# Side-chain chemistry of a minibinder against an LtfC/p132/Gp6 beta-sandwich protein

A surface that mixes hydrophobic strand residues with charged side chains and proline-rich loops poses a chemical problem: a binder must cover the nonpolar groups while compensating any polar group it removes from water. The target here, an LtfC/p132/Gp6 beta-sandwich domain-containing protein, presents such a surface to a helical minibinder of 75 residues.

Target sequence: MIGNVAIVDRINLIQGQDLAHRWDVPAGDGLPAGTTVTLYMYSHNFSETLGIWPSIDVDTSGASFFIEAEDLEPIPAGARFRVYLIYPDSPKPRLVWILGTVSRQG

Starting binder sequence: SRLYTLEQNIEIARRLRAEFNEVLDRAAEKNGWSPATVRHMKRDVALLLSNPESDAFEEIAAIVADRIAELRALL

Computed backbone of the complex, before any changes:
């Protein structure tokens, strides 16, 4: 159901293509100033971390990512991902924002 | 649902939300976190737990339970 989100999404990787993607926050309060956003990719059973990428841009409306195709080569279909928010307070609390699976096209 | 019925997931969501909010309030008071951060975290956890029908619900619930444990460690 679209309105019942923990944001569950899918990242589709195309062979040879960079990943350029943005996740937006729902209308309302936005992301607190100083929030950082990081994308993690894991093996399908979370036994191995396959990649860690900070967002290239974070603002009150969301966060953007750009990952070169070469860095995505080892990521298989069926990999899992999580996007974590790190809030600005000390100690820096963390919460998952988006999660899902990785698919591949080529 | 995978391991649990929908009704069980609804109860899990309610319990986790209540426990998260309680532990978060205590941790925030001890550690001086801003009211804005507390409000955002509570909203975000409520949203995370708002779809007990989701195929991802068991993973989400496990993540929230782990976060609760991490917050308790700050007490």
């Amino acid at each position: 159901m679209i309105g019942n989100v923990a944001i569950v999404d899918r990242i589709n990787l195309i062979q040879g293509q960079d990943l350029a993607h943005r996740w937006d926050v729902p209308a309302g309060d936005g992301l607190p100033a100083g929030t950082t956003v990081t994308l993690y990719m894991y093996s399908h059973n979370f036994s191995e971390t396959l990649g860690i990428w900070p967002s290239i841009d974070v603002d009150t409306s969301g966060a953007s990512f750009f990952i070169e195709a070469e860095d995505l080569e080892p990521i298989p279909a069926g990999a899992r991902f999580r996007v974590y928010l790190i809030y600005p307070d000390s100690p820096k609390p963390r919460l998952v924002w988006i999660l899902g699976t990785v698919s591949r096209q080529g | 649902s995978r391991l649990y019925t929908l009704e069980q997931n609804i109860e899990i969501a309610r319990r986790l939300r209540a426990e998260f909010n309680e532990v978060l309030d205590r941790a925030a008071e001890k550690n001086g976190w801003s009211p804005a951060t507390v409000r955002h975290m509570k909203r975000d956890v409520a949203l995370l737990l708002s779809n007990p029908e989701s195929d991802a619900f068991e993973e989400i619930a496990a993540i929230v339970a782990d976060r609760i444990a991490e917050l308790r460690a700050l007490l």

All structures and outcomes here come from computational prediction, and none from experiment. Each design is compared with the working design, the best one so far.

## Helix 2 and the target's N-terminal region

Incorporating H40N is predicted to reduce affinity. The binder's His40 rests against target Asp29 and Pro32, whereas asparagine meets target Tyr87 instead. Binder Arg43 also loses its salt bridge to target Asp29. The smaller amide probably covers this loop less well than the ring, and histidine stays.

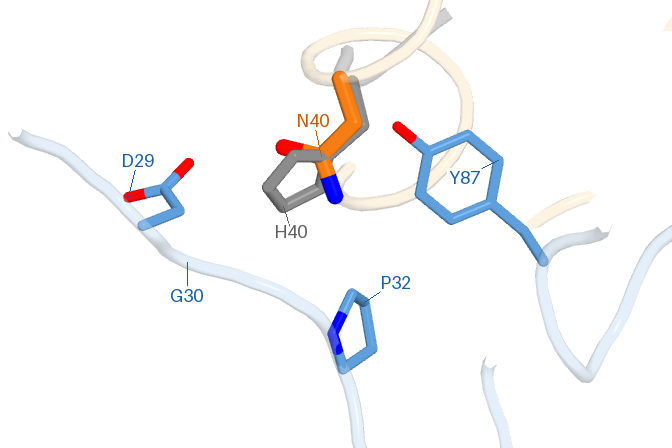
H40N near target Asp29, Pro32 and Tyr87, with the old side chain in gray, the new in orange and target residues in blue. Dashes in these pictures mark polar contacts in a single prediction; a bond that most other predictions lack is treated as absent in the text.

Introducing L47F is expected to lower binding to the target. The leucine only grazes target Val5, and phenylalanine lies against target Asn4. Binder Val45 and Leu48 lose contact with target Leu95, suggesting that the ring displaces helix 2. The swap is dropped.

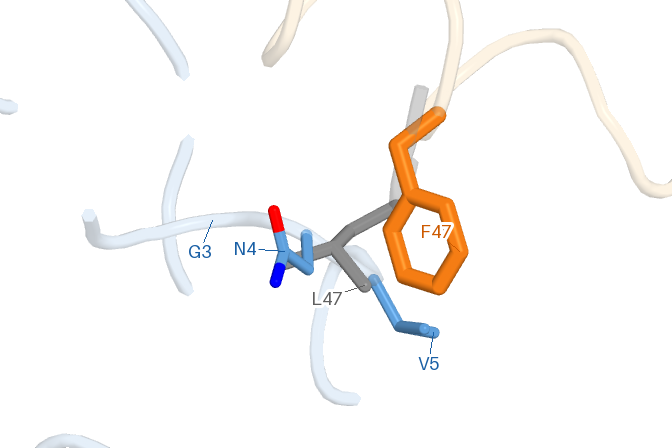
L47F beside target Gly3, Asn4 and Val5.

## Helix 3, the strands and the adjoining loops

With E59Q and I63E, the binder likely ranks below the working design. Binder Glu59 forms salt bridges with target Arg80 and Arg82, while binder Ile63 sits against target Arg82 and Val96. The variant cannot be placed reliably. Neutralizing the glutamate or putting a charge beside the valine could each be costly, and neither swap is kept.

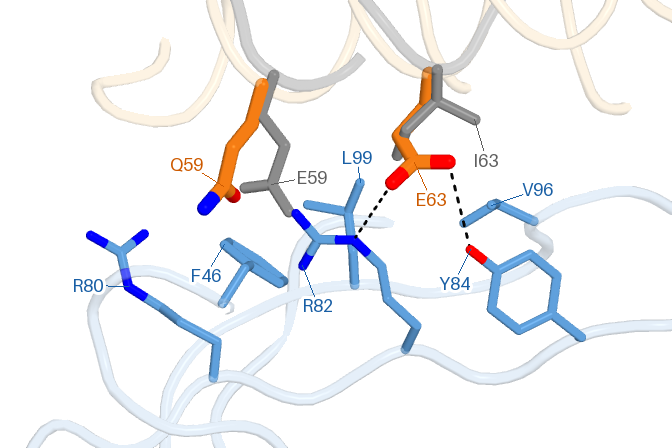
E59Q and I63E with target Arg80, Arg82, Val96 and Leu99.

A56Y with I63L yields a binder predicted to grip the target more firmly. The alanine touches only target Val8, while tyrosine extends over target Leu99 and Gly100 as well. Leucine keeps the isoleucine's partners, target Arg82 and Val96. Broader coverage of the strands is a plausible cause, although neither swap is tested alone. Both enter the working design.

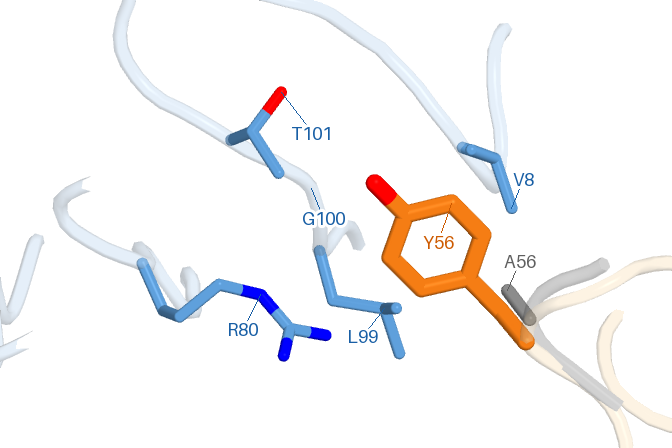
A56Y with target Val8, Leu99, Gly100 and Thr101.

The computed outcome of W33F is a more stable complex. In the working design, this loop tryptophan contacts target Asp89 and Ser90, whereas phenylalanine contacts target Asp89 and Pro93. Binder Asn31 and Ala36 gain contact with target Pro91 and Pro32, respectively, although hydrogen bonds to target Asp89 and Tyr87 are lost. The smaller ring may let the loops settle together, and it is carried forward.

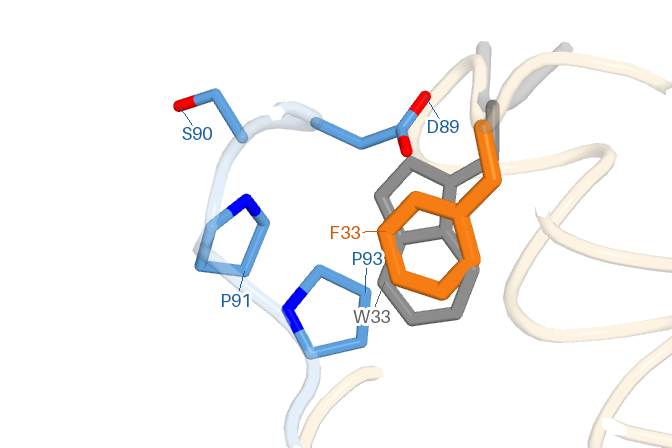
W33F beside target Asp89, Ser90, Pro91 and Pro93.

In comparison to the working design, the binder carrying V45R, Y56M and L63D shows a large predicted loss of affinity. The valine covers target Leu95, the tyrosine spans target Val8 and Leu99 to Thr101, and the leucine meets target Arg82 and Val96. No dependable pose emerges for the variant. New charges on nonpolar surface and loss of the ring may all contribute, and the swaps are discarded.

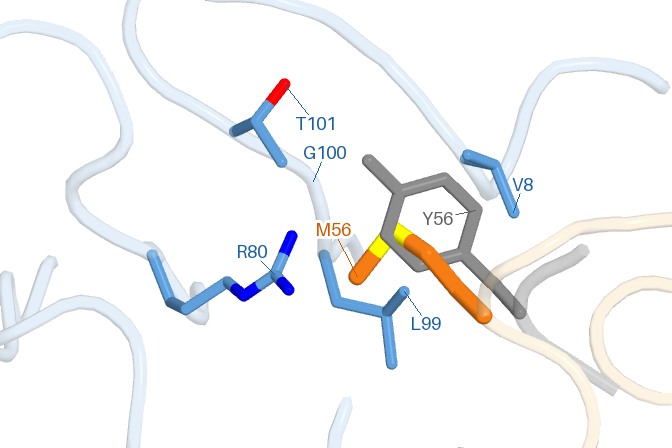
Y56M with target Val8, Leu99, Gly100 and Thr101.

Incorporating F33L and I60A is expected to reduce affinity sharply. Binder Phe33 lies against target Asp89 and Pro93, and binder Ile60 against target Leu99. Both swaps trim nonpolar side chains, which may loosen the packing, but the variant's placement is too uncertain to show this. The working design stands.

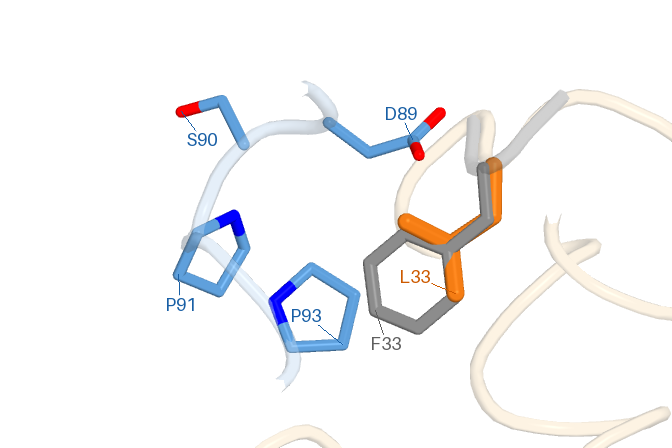
F33L, superimposed on the earlier design's pose, near target Asp89, Pro91 and Pro93.

Introducing R39K and L63Y leaves predicted binding essentially intact. Lysine preserves the arginine's salt bridge to target Asp29. Tyrosine exchanges target Arg82 for Leu95, stays on target Val96 and hydrogen bonds to its backbone, while binder Arg67 loses its hydrogen bond to the backbone of target Arg94. Gains and losses may cancel, and neither swap is adopted.

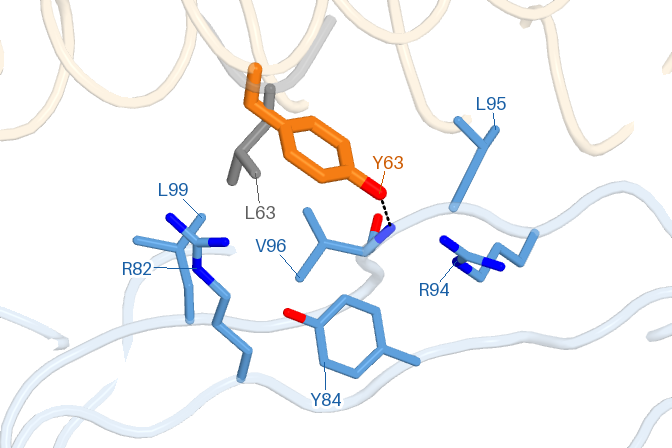
L63Y with target Arg82, Arg94, Leu95 and Val96.

## The target's arginines

With E59L and E70K, the binder is predicted to rank far below the working design. Binder Glu59 pairs with target Arg80 and Arg82, and binder Glu70 with target Arg94. The variant has no trustworthy pose, plausibly because one complementary charge is removed and the other reversed. Both glutamates stay.

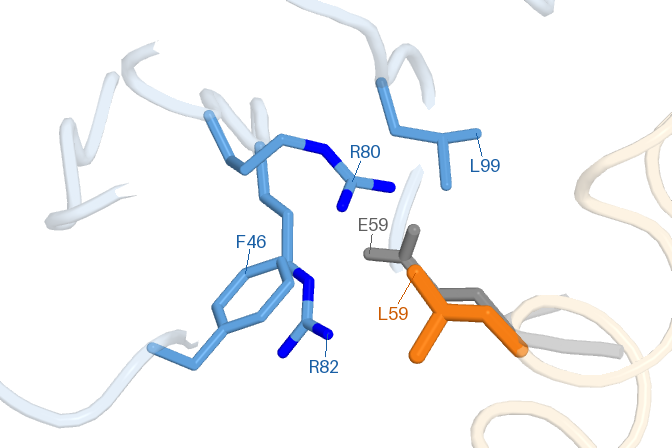
E59L, overlaid on the earlier design's pose, with target Phe46, Arg80, Arg82 and Leu99.

E59G alone yields a binder modelled to grip the target much less firmly. Besides its salt bridges, the glutamate packs against target Phe46, Arg82 and Leu99. Glycine makes no persistent contact and may also weaken helix 3. This design isolates the importance of the position, without separating charge from packing, and is set aside.

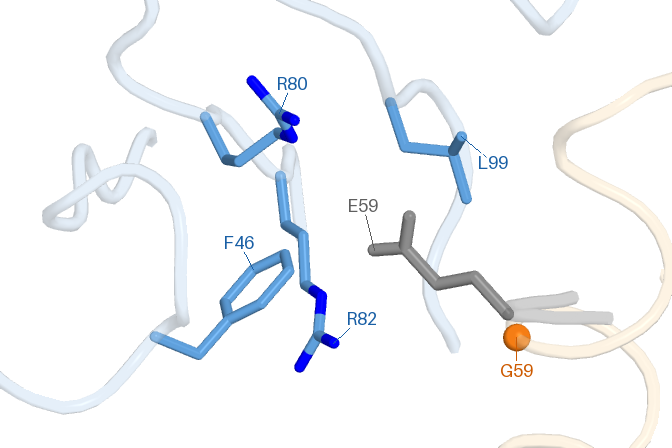
E59G with target Phe46, Arg80, Arg82 and Leu99.

## Helix 2 along the target's loop and strand

The predicted outcome of T37Y is a strongly destabilized complex. The threonine fits against target Tyr87 and Asp89 and hydrogen bonds to the latter. The variant's binding mode is unresolved, but tyrosine is probably too bulky here, with its hydroxyl too distant to make the same bond. Threonine is retained.

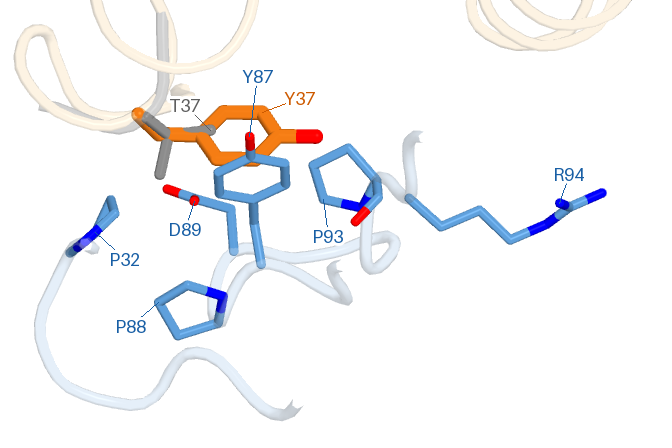
T37Y, placed on the earlier design's pose, near target Pro32, Tyr87, Asp89 and Pro93.

In comparison to the working design, the binder carrying D44Q, R67Q and L74N shows a gain in computed affinity. Binder Gln44 keeps the aspartate's contacts with target Leu95 and Trp97 and adds hydrogen bonds to the backbone of target Val96 and Trp97. Glutamine is longer and, unlike a carboxylate, can donate such bonds. Binder residue 67 moves from target Pro93 and Arg94 to Leu95, which binder Phe20 now also touches, while binder residue 74 remains on target Pro91. The backbone bonds are an attractive explanation, but the credit cannot be divided. All three swaps are carried forward.

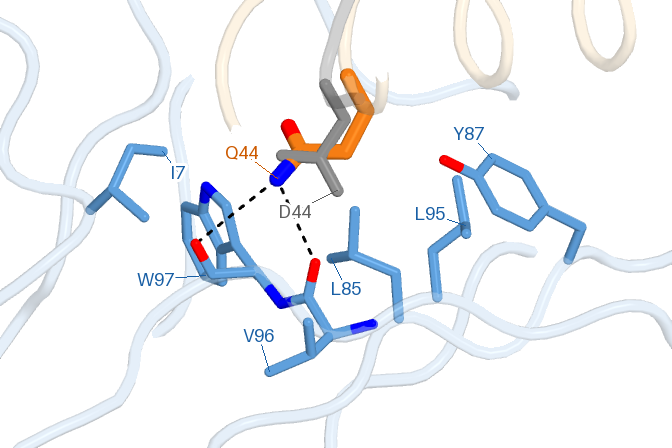
D44Q with target Tyr87, Leu95, Val96 and Trp97.

Incorporating Q44M, L48Y and E59L is predicted to reduce affinity. Methionine contacts target Pro26, Leu85 and Leu95 but forfeits the glutamine's backbone bonds. Tyrosine keeps contact with target Ile7 and hydrogen bonds to the backbone of target Val96. Binder Leu59 retains only target Leu99. The new contacts apparently fail to repay the lost salt bridges and hydrogen bonds, so the working design is unchanged.

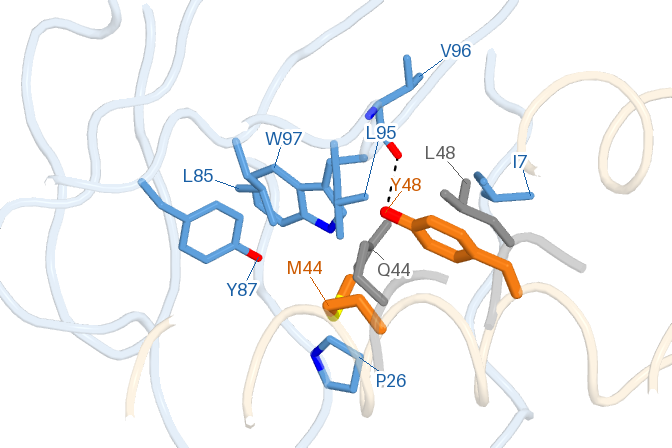
Q44M and L48Y with target Ile7, Pro26, Leu85, Leu95, Val96 and Trp97.

## Rim and centre of the interface

Introducing N31I is expected to leave binding about the same. Asparagine and isoleucine both touch target Pro91 from helix 1, suggesting that this contact does not require an amide. Asparagine stays.

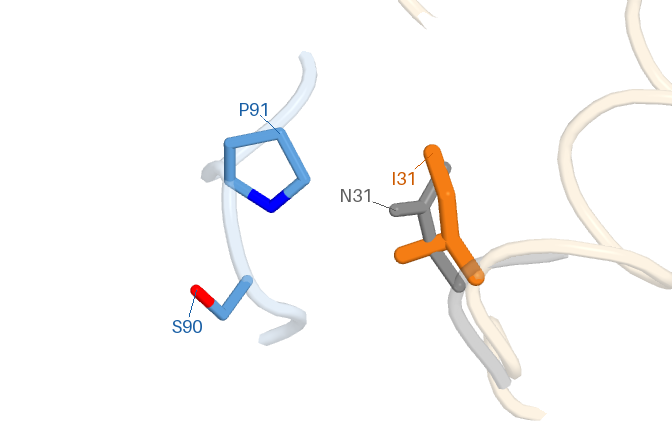
N31I beside target Ser90 and Pro91.

With V45L, the binder likely ranks alongside the working design. The valine rests on target Leu95, which the longer leucine merely brushes. Other binder side chains also cover that residue, which may explain the tolerance. Valine is kept.

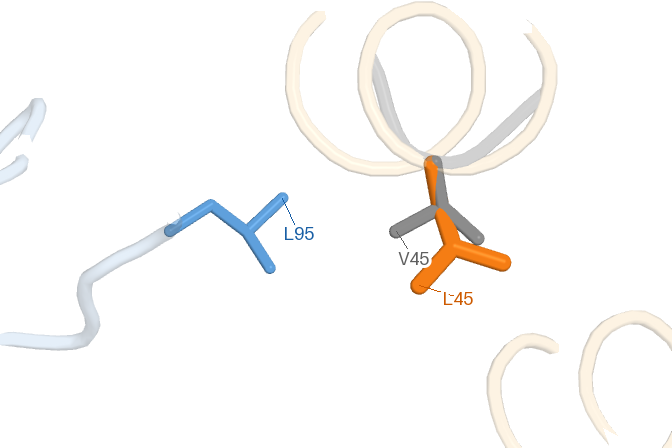
V45L next to target Leu95.

E59W yields a binder predicted to grip the target less firmly. Tryptophan touches target Phe46 but gives up target Arg80, Arg82 and Leu99, and binder Tyr56 loses contact with target Gly100. Aromatic bulk seems a poor substitute for charge pairing here, and the swap is dropped.

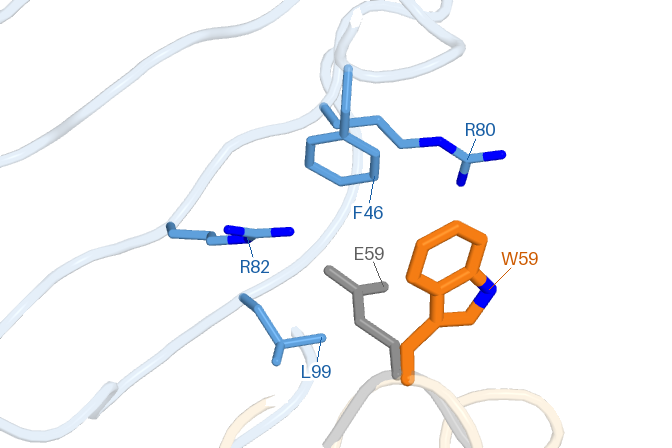
E59W with target Phe46, Arg80, Arg82 and Leu99.

The modelled outcome of F33W, H40F and L48Q is a far less stable complex. Tryptophan keeps contact with target Asp89 and Pro93, although it is the less favored ring in the earlier comparison. Binder Phe40 spreads onto target Val25, Gly30 and Leu85 but lacks the histidine's hydrogen bonds to target Tyr87 and the Asp29 backbone. Binder Gln48 trades packing against target Val96 for a backbone hydrogen bond, and the backbone of binder Ser34 loses its bond to target Asp89. Lost polar pairing in the loops may contribute, but no single swap can be blamed, and none is kept.

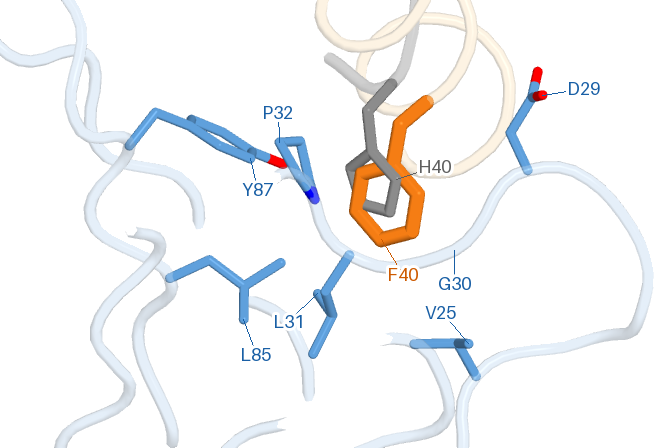
H40F with target Val25, Asp29, Leu31, Pro32, Leu85 and Tyr87.

## The interface as a whole

The best design carries W33F, D44Q, A56Y, I63L, R67Q and L74N, and its predicted binding is far better than that of the starting binder, with a confidently modelled interface.

Final binder sequence: SRLYTLEQNIEIARRLRAEFNEVLDRAAEKNGFSPATVRHMKRQVALLLSNPESDYFEEIAALVADQIAELRANL

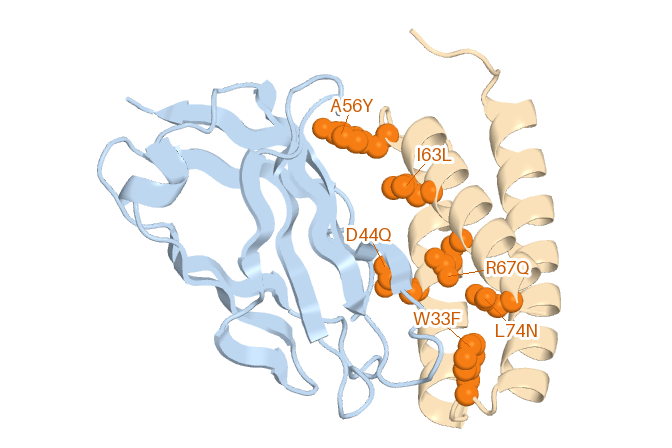
The final complex, with the target in pale blue, the binder in pale orange and side chains that differ from the start as orange spheres.

The clearest preferences come from single swaps. The predictions favor glutamate at binder position 59, facing target Arg80 and Arg82, and a compact, hydrogen-bonding threonine at 37, against target Asp89. They also favor histidine at 40, between target Asp29 and Tyr87, and phenylalanine over tryptophan at 33, beside target Pro93.

Combined swaps lend less direct support to binder Gln44, bonded to the backbone of target Val96 and Trp97, and to binder Tyr56, spread across target Val8, Leu99 and Gly100. They also suggest keeping uncharged, largely nonpolar side chains at binder positions 45, 48, 60 and 63 over the hydrophobic strand residues. Isoleucine at 31 and leucine at 45 are tolerated without benefit. The predictions disfavor removing the carboxylate at 59, placing a bulky ring at 37 or 47 and, less certainly, introducing charge at 45 or 63.